User: The target is a tetratrico peptide repeat group 5 domain-containing protein from Alteribacter: MNKTEALSLMDAGECEKAAEIFRKLTETEPVDAELQYYCASCLDACGVEREAAGYYEQAISLGLTGKNLEYAYVQLGSTYRTLGEYEKAREVLEKGRAIFPDNRAVQVFYAMTLYNMKEHHEAMKLLLNCLTEKTSDKDVLLYKKSLQFYAGRLDETWDE

The starting minibinder is: SFRFFFSGDSIEALFLSLLEEILLSIYEDMMADDDDDDDGREKARFMDFLWREYRRMLSKYLSSQ

Predicted complex (target, then binder):
Amino acid sequence: MNKTEALSLMDAGECEKAAEIFRKLTETEPVDAELQYYCASCLDACGVEREAAGYYEQAISLGLTGKNLEYAYVQLGSTYRTLGEYEKAREVLEKGRAIFPDNRAVQVFYAMTLYNMKEHHEAMKLLLNCLTEKTSDKDVLLYKKSLQFYAGRLDETWDE
Amino acid sequence: SFRFFFSGDSIEALFLSLLEEILLSIYEDMMADDDDDDDGREKARFMDFLWREYRRMLSKYLSSQ
Repeated sequence: MNKTEALSLMDAGECEKAAEIFRKLTETEPVDAELQYYCASCLDACGVEREAAGYYEQAISLGLTGKNLEYAYVQLGSTYRTLGEYEKAREVLEKGRAIFPDNRAVQVFYAMTLYNMKEHHEAMKLLLNCLTEKTSDKDVLLYKKSLQFYAGRLDETWDE
Repeated sequence: SFRFFFSGDSIEALFLSLLEEILLSIYEDMMADDDDDDDGREKARFMDFLWREYRRMLSKYLSSQ
């Protein structure tokens, strides 16, 4: 059993089979940060979020680098959010924001976490800034002032 | 296109609409990236993850209506 086989199974939607292979690989090479990350990603795809969180944490602790580190911050934050552990999600995503300040996926999941924590105004403000900062979309730019105005008035007219 | 949820819709509906637009923008940026190494599969997996999480949040919203 090898990493390439497990990734192919994951891509084919066989996430339980892929996770079984990655668990065995991490037992054989317990200090391989990338294997920990792939195991976490597979378990996350299977909906085994508590176990996935442990493998994400281990991958980061072992010195995961590159694009997979960017992804791991987003994915771990989302995993804690799904588990309802919003303070842990916030902490992880704050670290990800500091290391990868231009990563918009990190910003999105930070906003989603703030929304879960009832910080709706700040969450909306973050999404609007994320949407408008690097876009040349004429429709978005045209509505930018209106969107920013309504973000400041979220509690006034948007009722359920 | 920015077509959702300004005429009296809930805060959650507006939030979901903004999320979708941002995820579409992220997808377009990833598609435009001409760094053509082995992590094209990594990008695809990550994008699948992003859309799955959006759909989970949307599903919770719809079931609460």

Where do they meet?

Advisor: Binder helix 1 lies along a largely hydrophobic target surface, from Val108 to Leu131. Helix 2 covers the target's Tyr71, Gln75 and Phe109, bordered by charged residues such as Asp11, Glu49 and Arg81. All structures and binding effects here are model predictions, untested by experiment.

Each step is compared with the parent, the best design so far. Substitutions are always in the binder.

User: What does L18K+E21D+S25T+K43Q do?

Advisor: Predicted affinity decreases. In helix 1, Lys18 loses leucine's contact with target Met124 and brings charge to a hydrophobic patch, while Thr25 keeps only one kind of hydrogen bond to target Arg104. Either could contribute.

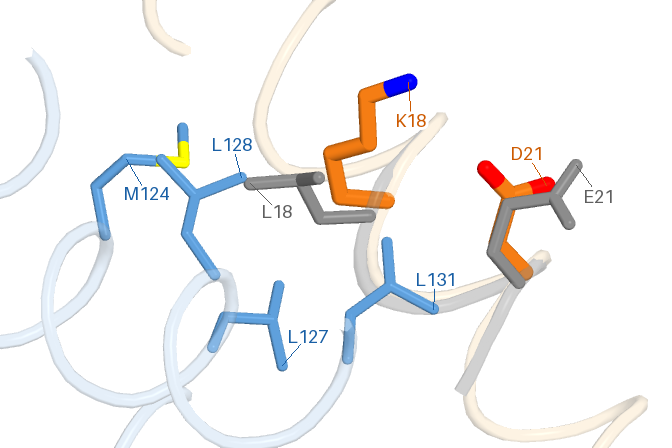
L18K and E21D beside target Met124, Leu127, Leu128 and Leu131, with old side chains gray, new ones orange and target residues blue. Dashes in these pictures mark polar contacts in a single prediction; some don't hold up in repeat predictions, and the text doesn't count them.

User: And E12D+R52K?

Advisor: The pair is predicted to be neutral. Asp12, early in helix 1, preserves the backbone hydrogen bond to target Tyr115 and adds another. Lys52, in helix 2, only grazes the target, as arginine does.

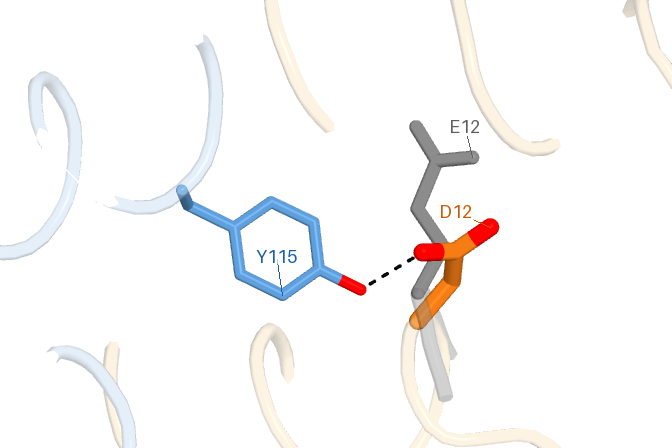
E12D beside target Tyr115.

User: What about L14W+F46I+E53F+R56H?

Advisor: Predicted affinity decreases sharply, and no reliable complex emerges. Helix 2 gives up the Phe46 ring against target Tyr71 and Val74, plus the charges that pair with target Arg81 and Glu49. The individual costs cannot be separated.

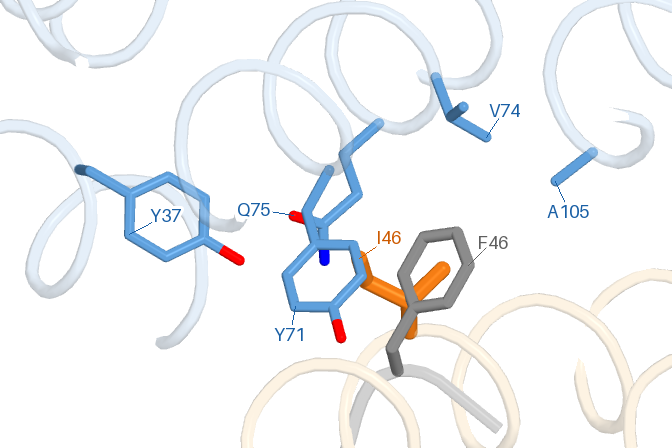
F46I, with the variant laid onto the parent's pose, near target Tyr71, Val74, Gln75 and Ala105.

User: F2V+I22R+D29L+R56N?

Advisor: This is predicted to weaken binding greatly, leaving the pose uncertain. Ile22 in helix 1 sits among target Val108, Leu127, Cys130 and Leu131, probably a poor home for arginine. The side chains forming salt bridges to target Arg104 and Glu49 also go.

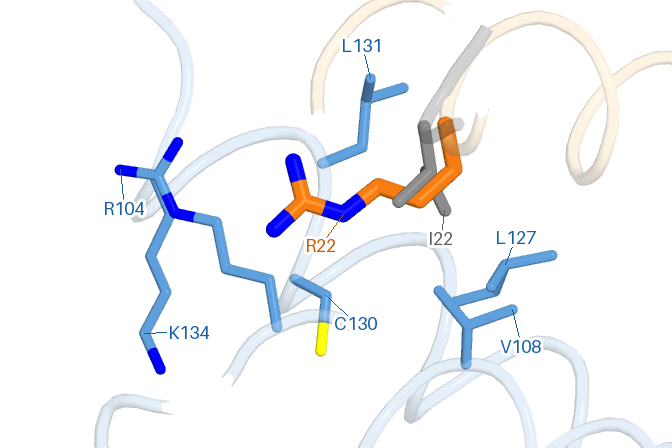
I22R near target Val108, Leu127, Cys130 and Leu131.

User: How does E12Q+L19I+F46L+R52M fare?

Advisor: It is predicted to be deleterious. Of Phe46's target partners, Tyr71, Val74, Gln75 and Ala105, leucine retains only Tyr71, suggesting it underfills the site. Gln12 also loses the backbone hydrogen bond to target Tyr115.

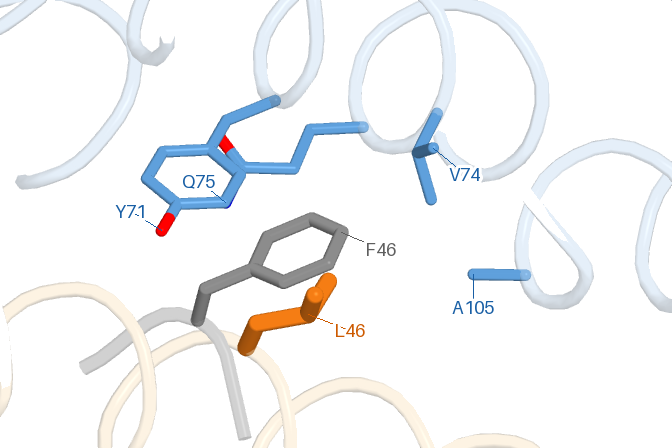
F46L near target Tyr71, Val74, Gln75 and Ala105.

User: F2Y+F15Q+L18F+F49L?

Advisor: Predicted affinity decreases steeply, with no dependable pose. The parent's Phe15, in helix 1, nestles among target Ala111, Met112, Tyr115, Ala123, Met124 and Leu127. Polar glutamine probably suits that pocket badly, though the accompanying substitutions may contribute.

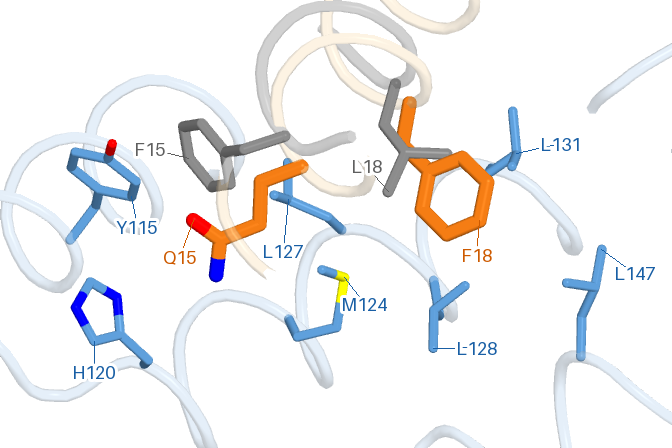
F15Q and L18F near target Tyr115, Met124, Leu127 and Leu128.

User: What happens with I11M+M30S?

Advisor: Predicted affinity holds steady. Both helix 1 residues only brush the target in the parent. Met11 reaches target His120, while Ser30 loses a faint contact with target Tyr71.

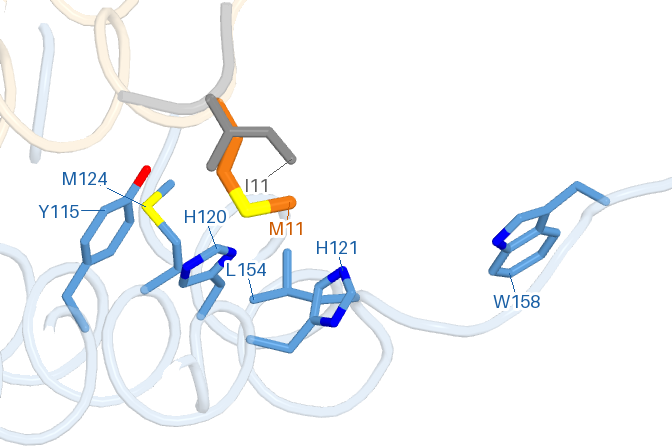
I11M near target Tyr115, His120 and Leu154.

User: And F15V+F46L?

Advisor: A large decrease in affinity is predicted, and the binder cannot be placed reliably. Each helix loses an aromatic ring. The earlier Leu46 variant suffers less, which suggests that valine is too small for the pocket at position 15, despite being hydrophobic.

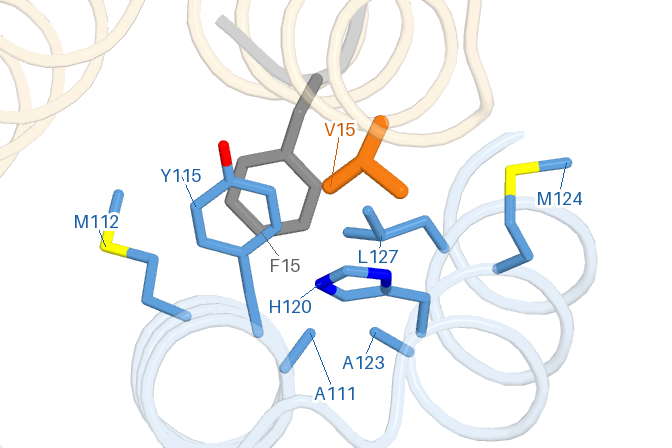
F15V among target Ala111, Met112, Tyr115, Ala123, Met124 and Leu127.

User: F2L+F15W+L18I+L19Q?

Advisor: These are predicted to be neutral together. Trp15 keeps all of phenylalanine's partners, consistent with a pocket that favors a large ring. Further along helix 1, Ile18 still meets target Met124 and Leu127, and Gln19 trades target Val108 for Leu127. The starting design remains the parent.

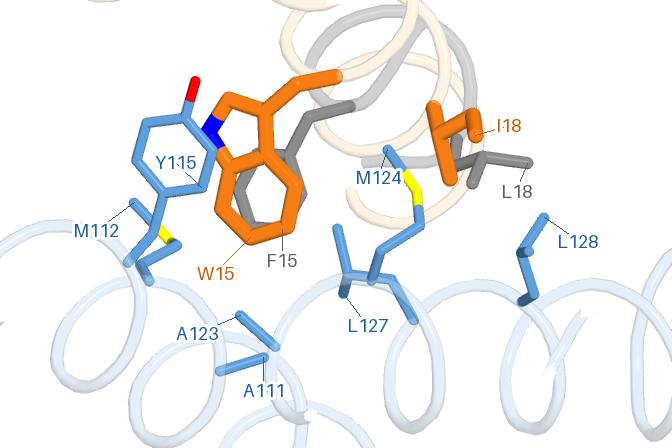
F15W and L18I near target Met112, Tyr115, Met124 and Leu127.

User: What about S25Q+E53R?

Advisor: The pair is predicted to strengthen binding and becomes the parent. In helix 2, Glu53 pairs with target Arg81. Arg53 instead forms a salt bridge with target Asp44, keeps a hydrogen bond to Ser78 and adds others to Thr79 and Thr82. That network plausibly helps, although Gln25, which still hydrogen-bonds to target Arg104, is not tested separately.

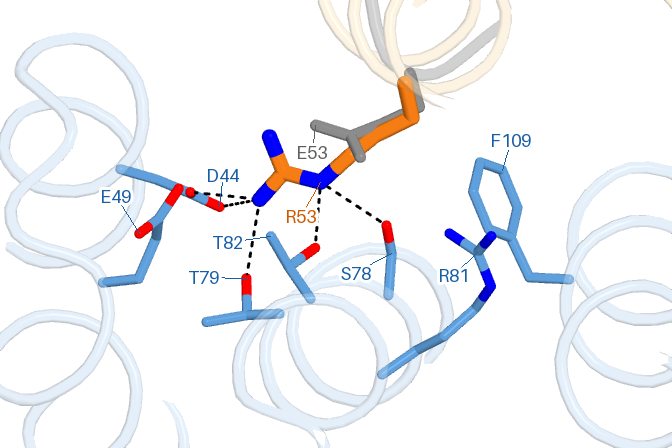
E53R near target Asp44, Ser78, Thr79, Arg81 and Thr82.

User: F2P+F49L?

Advisor: Predicted affinity is essentially unchanged. Leu49 in helix 2 keeps target Gln75 but loses Ser78, so this ring seems dispensable. In the N-terminal loop, Pro2 loses contact with target Leu131, which binder Phe4 picks up.

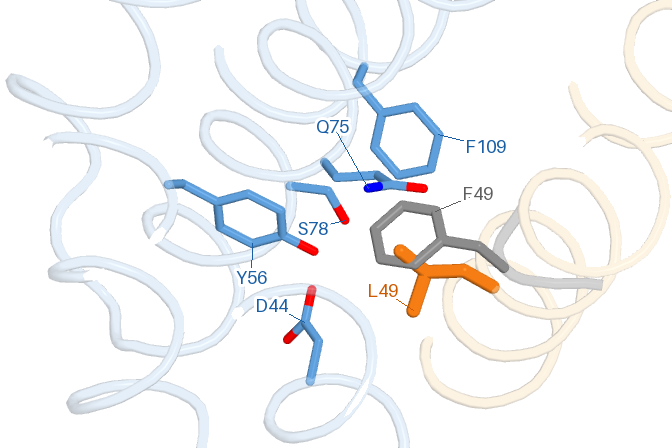
F49L near target Gln75, Ser78 and Phe109.

User: D9I+L14I?

Advisor: The predicted effect is neutral. Loop position 9 has no lasting target contact either way, and Ile14 in helix 1 rests against target Met124 as leucine does.

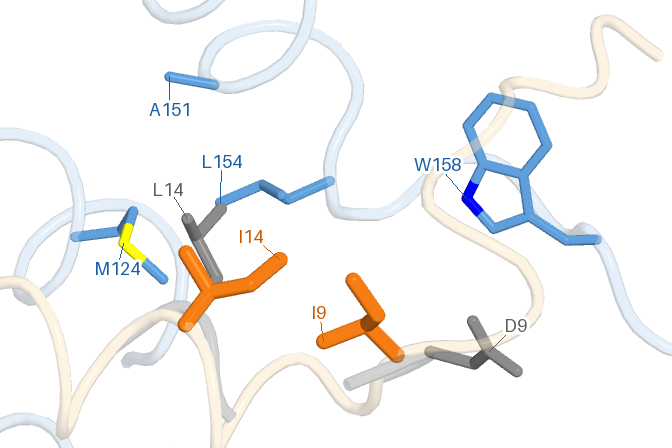
L14I and D9I, with target Met124, Leu154 and Trp158.

User: What does L19T+E42A do?

Advisor: Predicted affinity increases, and both substitutions are carried forward. Thr19 only skims target Val108, Met112 and Leu127, where leucine makes fuller contact. Ala42, in helix 2, gives up a hydrogen bond to target Tyr38. These losses do not explain the gain.

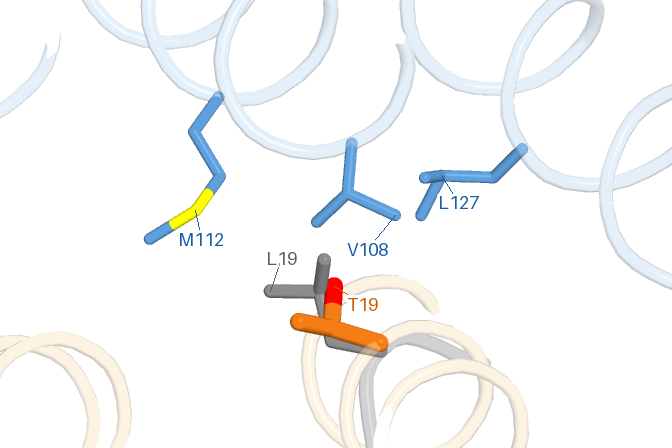
L19T near target Val108, Met112 and Leu127.

User: F6L+D38Q?

Advisor: No real change in binding is predicted. Gln38, early in helix 2, exchanges a salt bridge with target Lys3 for hydrogen bonds to Tyr38 and Asn68, perhaps an even trade. Leu6, in the loop, gains contact with target Tyr143.

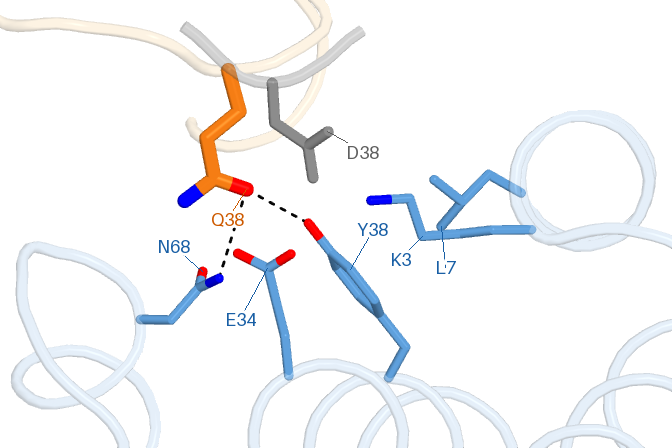
D38Q near target Lys3, Tyr38 and Asn68.

User: And F2L+F4Y?

Advisor: This is predicted to be neutral. Neither loop position holds a consistent target contact before or after.

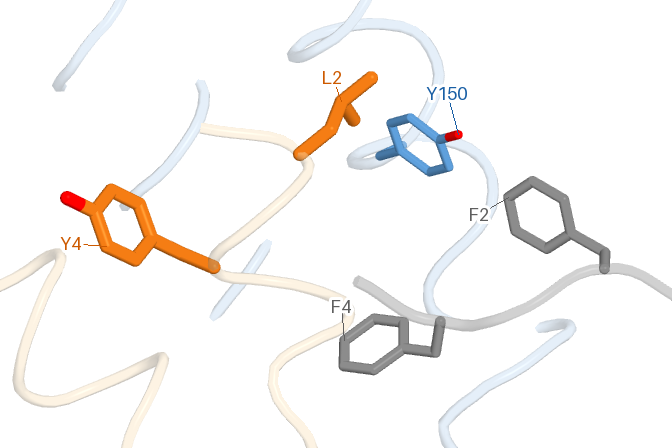
F2L and F4Y, with the old binder laid onto the new pose, and target Tyr150.

User: L14V+R52K?

Advisor: Predicted affinity stays about level. Val14 still reaches target Met124, so a smaller hydrophobic residue appears sufficient. Lys52 loosens arginine's contact with target Ala45.

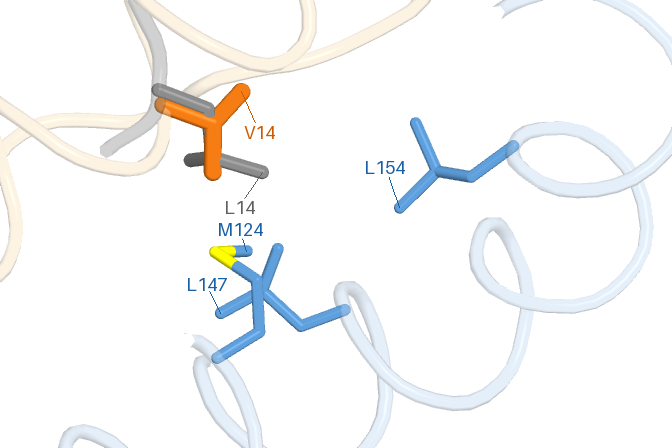
L14V near target Met124, Leu147 and Leu154.

User: How about F2V+R53K?

Advisor: The pair is predicted to be neutral. Lys53 loses the hydrogen bonds to target Ser78 and Thr79, but keeps the Asp44 salt bridge and adds one to Glu49. Positive charge may therefore matter more than the particular network. Val2 makes only glancing contacts.

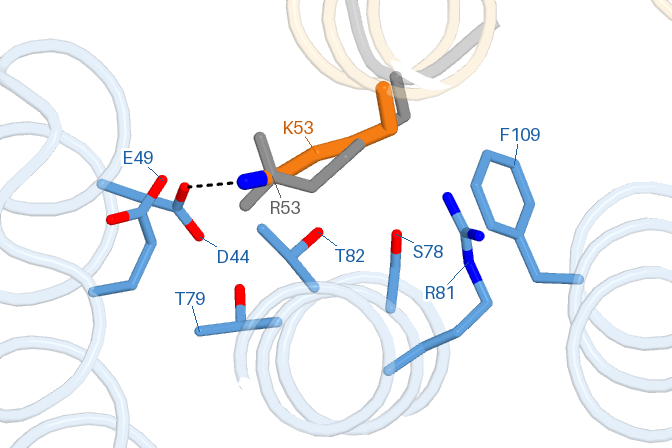
R53K near target Asp44, Glu49, Ser78 and Thr79.

User: D29E+D39E+L50V+M57R?

Advisor: This combination is predicted to be beneficial and is kept. Glu29 in helix 1 preserves the salt bridge to target Arg104. In helix 2, Glu39 has no stable contact, Val50 keeps target Phe109 but loses Ala105, and Arg57 retains target Met112 while approaching the like-charged Arg81. Elsewhere, binder Leu23 gains target Val108, and Arg53 bonds to the backbone of target Ser78. Those additions may help, but no single substitution can be credited.

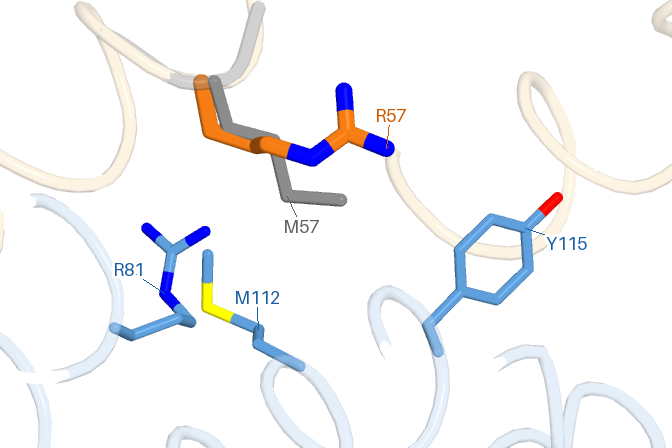
M57R near target Arg81, Met112 and Tyr115.

User: Which design is best overall?

Advisor: The one carrying L19T+S25Q+D29E+D39E+E42A+L50V+E53R+M57R, which has a confidently modelled interface and far higher predicted affinity than the start: SFRFFFSGDSIEALFLSLTEEILLQIYEEMMADDDDDDEGRAKARFMDFVWRRYRRRLSKYLSSQ

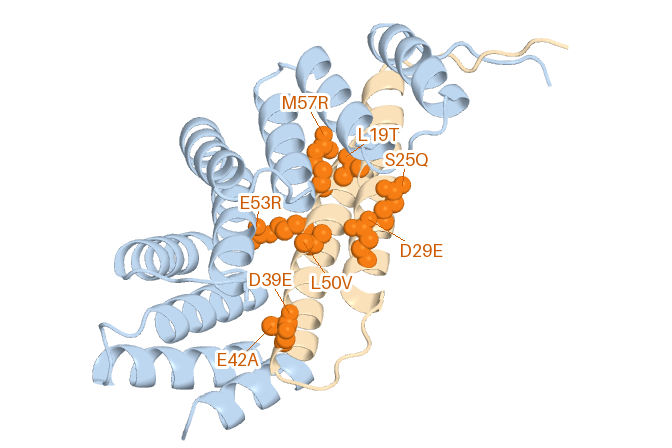
The final complex, with the target pale blue, the binder pale orange and side chains that differ from the start as orange spheres.

User: What does this target want from a binder?

Advisor: The predictions favor a hydrophobic face on helix 1: phenylalanine or tryptophan at 15 for the pocket around target Met112 and Tyr115, an aliphatic residue at 18, and isoleucine at 22 against target Val108 and Leu131. Beside that face, the best design meets target Arg104 with a hydrogen-bonding residue at 25 and an acid at 29.

On helix 2, they favor phenylalanine at 46 against target Tyr71 and Val74, and arginine or lysine at 53 toward target Asp44. Binder Arg45 and Arg56 keep their salt bridges to target Asp11 and Glu49, though neither is tested alone. The N-terminal loop and positions 14, 19, 49 and 52 appear more tolerant.

The predictions argue against small or polar residues at 15, aliphatic replacements at 46, and positive charge at 18 or 22, with the caution that each appears only alongside other substitutions.